# Antibody Fv variants against a GYD domain-containing protein

A helical glutamate, held by both an arginine and a serine of the starting antibody, marked the site on this target, a GYD domain-containing protein from unclassified candidate division Zixibacteria. All structures and binding effects here were predicted by a model, and experiments might show otherwise.

Target: MATFIMAMTINPNAKKMHADLSQQVNNSFEVFALNNIKLSSLYATLGRYDYLAIFETADQAVAFRTASMINSKGILETETWPVIPYDEFSKLIL

Starting Fv: VH: EVQLLESGGGLVQPGGSLRLSCAASGFNIDGLSMSWVRQAPGKGLEWVSSIRGIVGEIYYADSVKGRFTISRDNSKNTLYLQMNSLRAEDTAVYYCARLFAVGDPELIDFLVWGQGTTVTVSS VL: QAVLTQPASLSASPGASASLTCTLRSGINVGGNDIYWYQQKPGSPPQYLLRYLTDSDKQQGSGVPSRFSGSKDASANAGILLISGLQSEDEADYYCMIYHSNGYVFGGGTKLTVL

The two are predicted to dock like this:
């Protein structure tokens, strides 16, 4: 199982085009469920990103497909990072 | 195949209670928006309630707030509508449905309606 | 004030076109709303036809013929379902729907008769 963080921002054009942006954001999050991803966490943030999702998958192709599908809807723009816990990372740099 | 199958309709007296079920097959309802829509005899469609998305936010039409409760059991892949304090105006065919698209045309098969279950509230 | 208004009935000849309107209440702009269209035949559940936001952001339902199309008339604040090359099986009730105020709202429906 690999852990990913997906950072998301609302596309500025989507803010102008849609009367109810919250529905469009919710629709974009359903892409996780459609790819059989159960989110570990979902956060709203302040600053550069609007949302952060944390999830695990055994197959990195699922992470790529999920990001591609969310991006293609044009509501959210994504940046996806594979991550490991720091204590696990520290074992690798011996 | 993606399907929704409602059950639990029947004849009930005013003030009574009834629980509707909607069994989903061919997809997992956990994290997806699901809705109940009803249609009174000879009338149009009326949205009743939804449970939305990953967070599971719950919304009701004003006509049913405080009387109806939507829920889901992810282990059974089933959506429920608990209906209390039933009134004659609640008489309708109740549909379980997914009401909006996710994008790609090949994935729109998830925009499905069940066959409906009939609720009759009568003395 | 109804959120969505549809004419109760419409008749058209086989082979002609029918233009079904879905007018949004004043204060709700058609331009920013996805307009969903459903077909319902007697004794059957509704079936999804299509969604329209813009010409570049729309979706046809699975197996729905291309003679069904969506558009908008901004001056009338209305969504439009166009059915060209009408066939007898197109005789049905047609509903529009939008997402509004944390819920879904359906129009009253239009009964299309093909004579």

Binder residues are labelled HC (heavy chain) or LC (light chain), and unlabelled residues belong to the target. Numbering is sequential along each chain.

The glutamate, E30, formed a salt bridge with HC R98 and hydrogen bonds with HC S33. Hydrophobic HC side chains lay against target L34 and M69, while the LC met the stretch from H18 to Q24. Each variant was made from, and compared with, the working design, meaning the best one so far.

(1) LC Y104→A removed a CDR-L3 ring that only grazed target Q23. Predicted binding was about the same. The alanine made no steady contact, and HC F100 lost its packing against N27, so neither interaction seemed to contribute much.

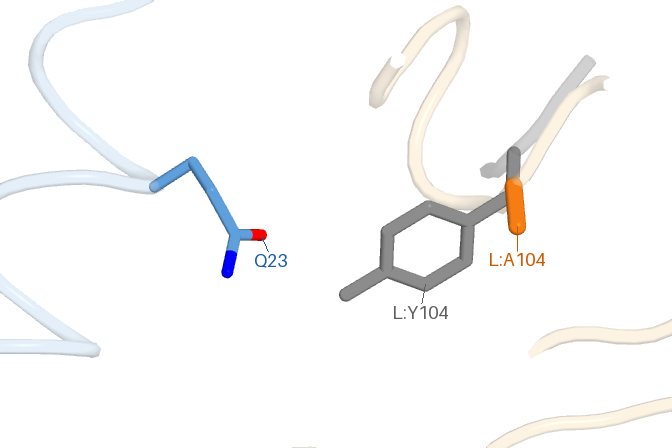
LC Y104→A beside target Q23, with the old side chain gray, the new one orange and the target's residues blue. Dashes in these pictures mark polar contacts in a single prediction; the text counts only contacts that most of the models share.

(2) LC L53→A and LC D57→H changed two CDR-L2 residues at target H18: the leucine rested against it and the aspartate brushed it. The pair was predicted to weaken binding. The alanine lost steady contact, the histidine skimmed K73 and G74, and LC D34 lost its hydrogen bond to Q24. Uncovering H18 was a plausible cause, though the substitutions were not separated.

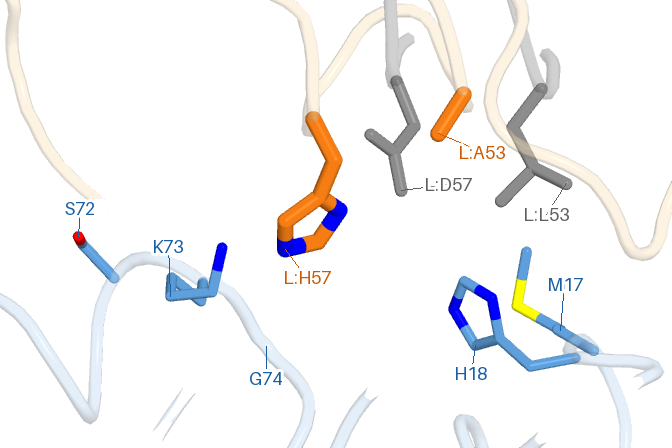
LC L53→A and LC D57→H with target M17, H18, K73 and G74.

(3) HC S33→Y replaced the CDR-H1 serine that bonded to target E30 through both backbone and side chain. This was expected to reduce affinity. The tyrosine kept the backbone bond but traded the other for packing against N26 and E30. Its ring was probably too bulky for this polar spot.

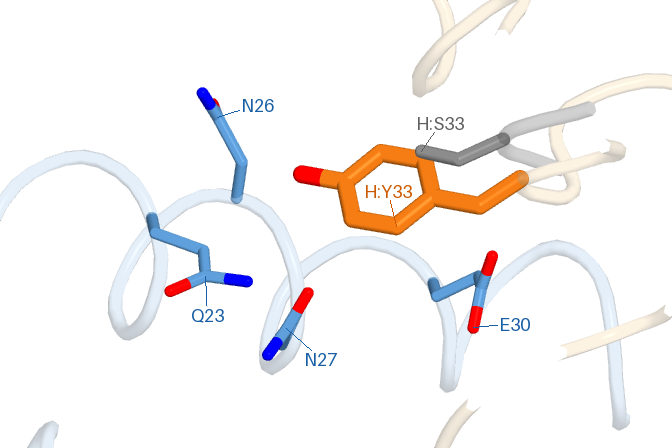
HC S33→Y with target N26 and E30.

(4) HC S33→H changed the same E30 partner, alongside LC Y99→H in CDR-L3, where the tyrosine lay against target D20 and Q23. The predicted loss was large. The antibody could not be placed with confidence, so no contacts were available to explain the result or divide the blame.

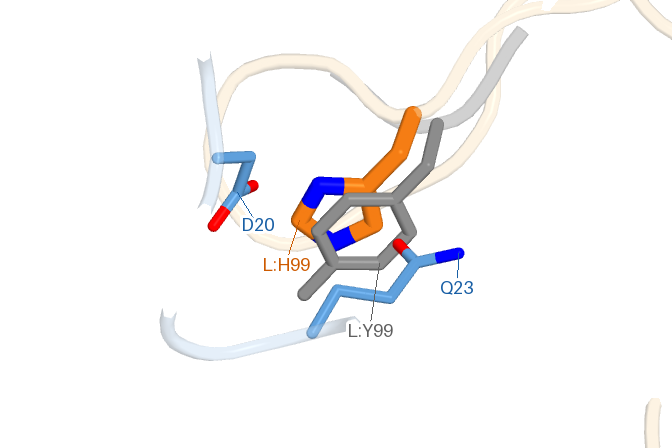
LC Y99→H with target D20 and Q23.

(5) HC D30→F exchanged a CDR-H1 aspartate that formed a salt bridge with target K38. The variant was less likely to bind, by the model. The phenylalanine only brushed A33, apparently a poor return for giving up the charge pair.

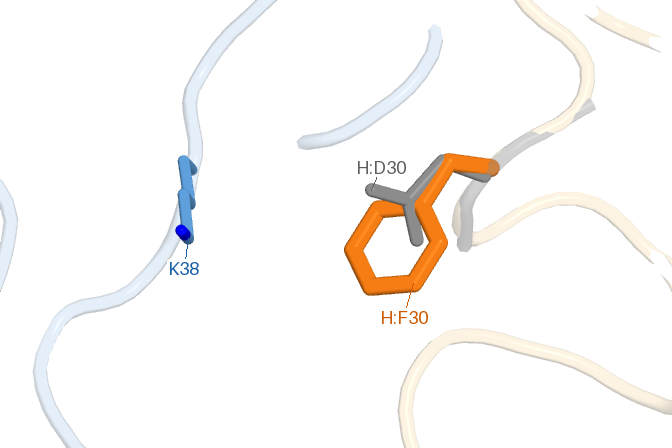
HC D30→F with target K38.

(6) HC V102→I lengthened a CDR-H3 valine that touched target L34 and made a backbone hydrogen bond to K73. Expected affinity hardly moved. The isoleucine still met L34 but lacked the bond, suggesting that the hydrophobic contact was enough.

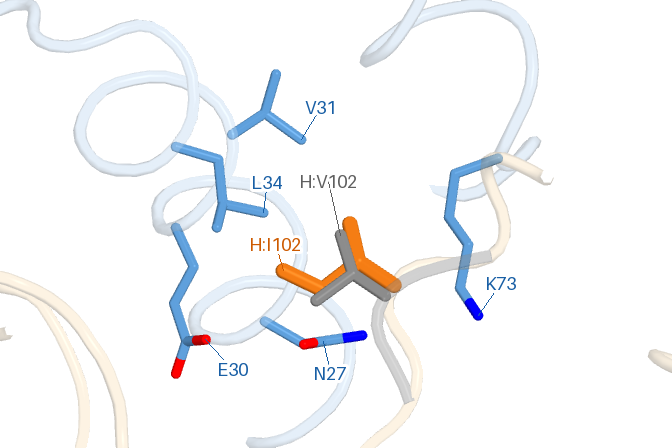
HC V102→I with target V31, L34 and K73.

(7) HC L32→N put an amide in place of a CDR-H1 leucine nestled against target E30, A33 and L34. The result was a predicted loss. The asparagine barely reached A33 and L34, and a new hydrogen bond from HC N28 to target N36 did not compensate. This nonpolar patch of helix likely needed a nonpolar partner.

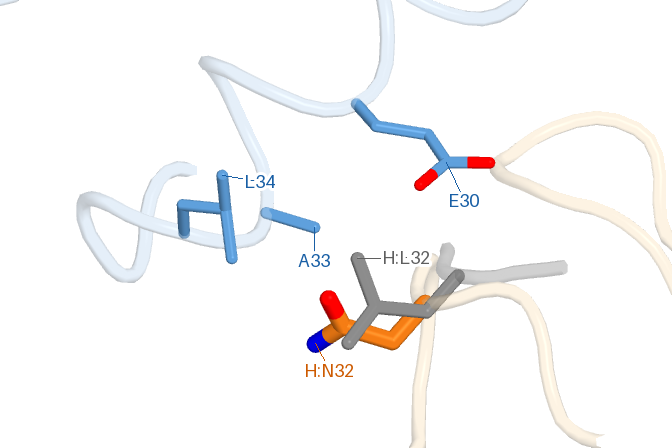
HC L32→N with target E30, A33 and L34.

(8) HC L107→F enlarged a CDR-H3 leucine that leaned on target M69. It was predicted to strengthen binding and entered the working design. The phenylalanine reached both L34 and M69, probably burying more hydrophobic surface by spanning the two.

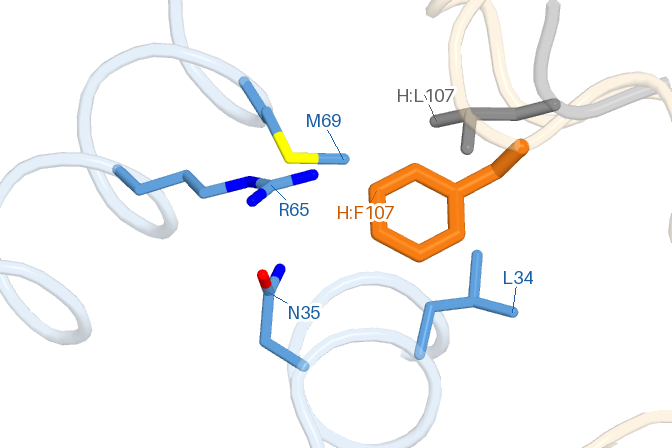
HC L107→F with target L34, N35, R65 and M69.

(9) HC E106→A removed a CDR-H3 charge that had no steady partner on the target. Modelled binding was essentially unchanged. The alanine found no partner either, as would suit a peripheral position, and the working design kept its glutamate.

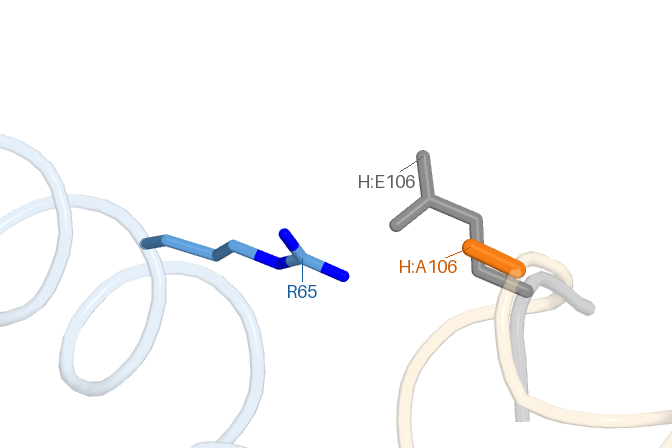
HC E106→A with target R65.

(10) HC V102→I was tried with HC F107 present, where the valine's only steady contact was target L34. Predicted affinity stayed level. The isoleucine made the same contact, and its extra carbon seemed to add nothing.

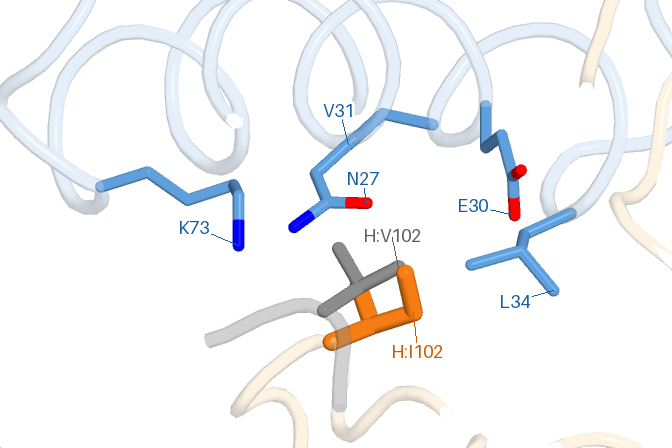
HC V102→I with target E30, V31 and L34.

(11) HC G103→K added a long, charged side chain at a CDR-H3 glycine that grazed target K73. The variant was about as likely to bind, by the model. The lysine lay against K73, and HC R52 gained a hydrogen bond to Q23. Repulsion between the lysines may have offset these contacts.

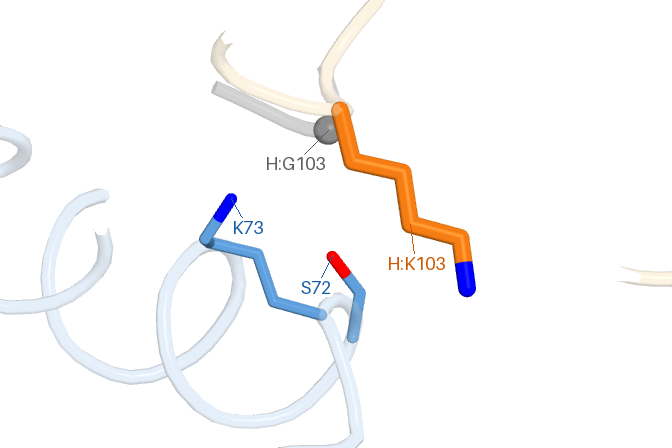
HC G103→K with target S72 and K73.

(12) HC G31→N changed a CDR-H1 glycine that lightly touched target E30 and A33, while HC E106→D shortened the unpartnered glutamate. Together they were expected to reduce affinity. The contacts did not explain this: neither position's changed, and HC R52 gained a bond to Q23. Since alanine had been tolerated at HC 106, lost glycine flexibility was a possible cause, but it was not isolated.

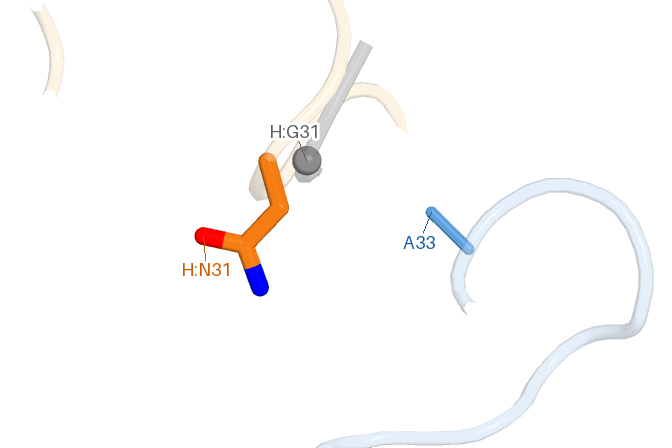
HC G31→N with target A33.

(13) LC L53→F replaced the CDR-L2 leucine, which in the working design only skimmed target M17 and H18. This gave a predicted gain and was carried forward. The phenylalanine packed against both residues, its broad ring probably filling space that leucine left open.

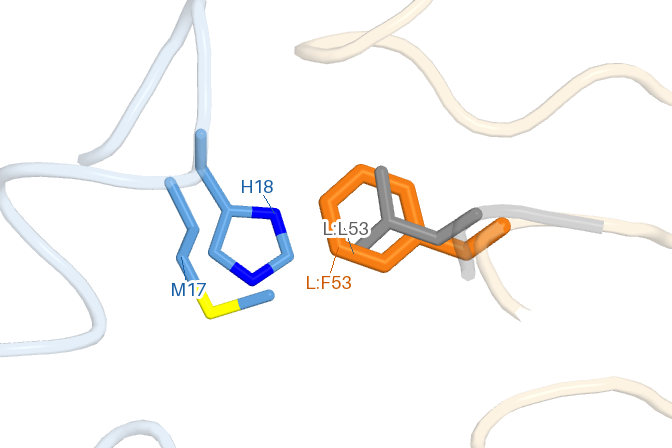
LC L53→F with target M17 and H18.

(14) HC S33→D put an acid at the serine bonded to target E30, and LC Y99→F took the hydroxyl off the ring against D20 and Q23. Predicted binding was little changed, and neither was kept. The aspartate retained only the backbone bond and set a like charge near E30, while the phenylalanine preserved the packing. Small size may have mattered more at HC 33 than the side-chain bond, although one substitution could have masked the other.

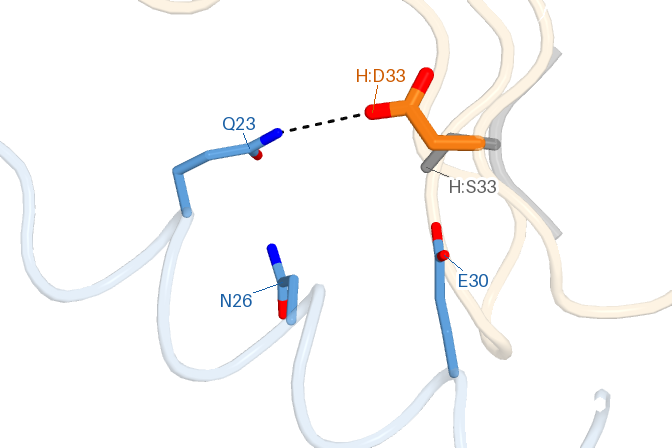
HC S33→D with target Q23, N26 and E30.

(15) HC V102→I was made in the design carrying LC F53, with the valine still against target L34. There was no clear predicted gain or loss. The isoleucine met E30 and L34 and formed the backbone bond to K73, while LC Y104 lost a hydrogen bond to Q23. The two branched side chains appeared interchangeable.

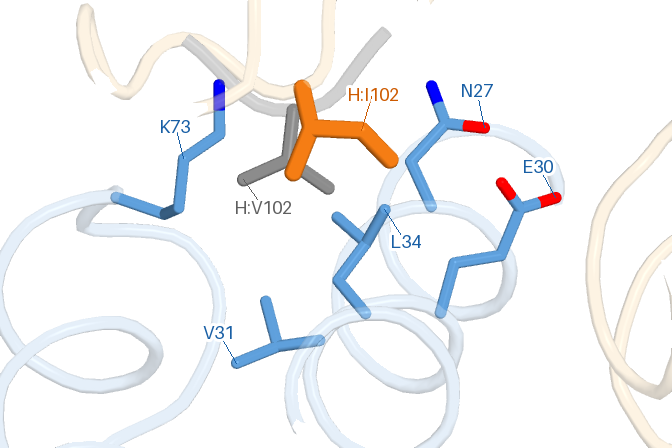
HC V102→I with target E30, L34 and K73.

(16) HC G53→S gave a small polar side chain to a CDR-H2 glycine that brushed target N26 and E30. Expected affinity remained similar, and the glycine stayed. The serine hydrogen-bonded to N26 and rested against E30, perhaps only repaying the cost of displacing water.

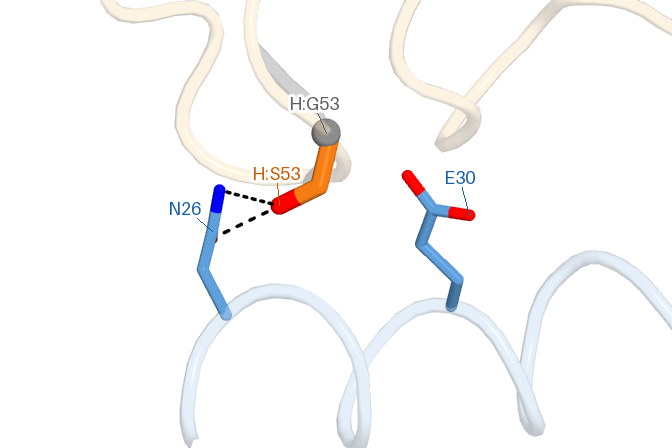
HC G53→S with target N26 and E30.

(17) HC F100→Q and HC D104→L changed two CDR-H3 residues, which lay against target N27 and M69 respectively. The pair was expected to enhance affinity, and both joined the working design. The glutamine packed against Q23 and hydrogen-bonded to it, the leucine covered M69 and K73, and HC E106 came to touch M69. Each plausibly suited its surroundings better, an amide among amides and a leucine beside methionine, but neither could be credited alone.

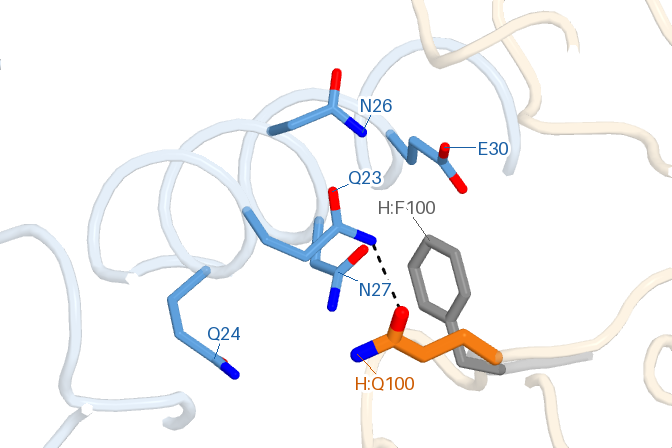
HC F100→Q with target Q23, Q24, N26, N27 and E30.

The best design overall was variant 17, which combined HC F100→Q, HC D104→L, HC L107→F and LC L53→F. It was predicted to bind far better than the starting Fv, and its interface was modelled with confidence.

Final Fv: VH: EVQLLESGGGLVQPGGSLRLSCAASGFNIDGLSMSWVRQAPGKGLEWVSSIRGIVGEIYYADSVKGRFTISRDNSKNTLYLQMNSLRAEDTAVYYCARLQAVGLPEFIDFLVWGQGTTVTVSS VL: QAVLTQPASLSASPGASASLTCTLRSGINVGGNDIYWYQQKPGSPPQYLLRYFTDSDKQQGSGVPSRFSGSKDASANAGILLISGLQSEDEADYYCMIYHSNGYVFGGGTKLTVL

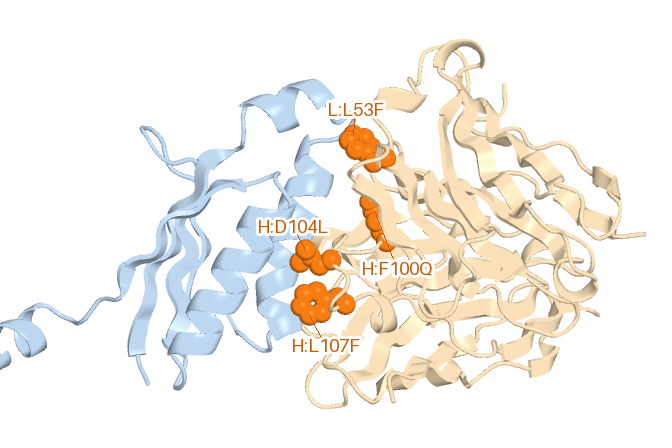
The whole final complex, with the target pale blue, the binder pale orange and side chains that differ from the start as orange spheres.

## What the predictions favored

The predictions favored generous hydrophobic cover for target L34 and M69. HC L32, HC V102 and HC F110 surrounded L34, a phenylalanine at HC 107 bridged it to M69, and isoleucine served as well as valine at HC 102. An aromatic ring at LC 53 likewise suited M17 and H18. Leucine at HC 104, against M69, and glutamine at HC 100, bonded to Q23, were favored as a pair.

On the polar surface, the preferred designs kept an acid at HC 30 for K38, and HC R98 with a small residue at HC 33 for E30. They also retained LC D34 at Q24, a tyrosine at LC 99 over D20 and Q23, and HC R52 at Q23.

The predictions argued against a bulky ring at HC 33, a polar residue at HC 32 and giving up the K38 salt bridge. Alanine at LC 53, histidine at LC 99 and asparagine at HC 31 were also suspect, though each was seen only alongside another substitution.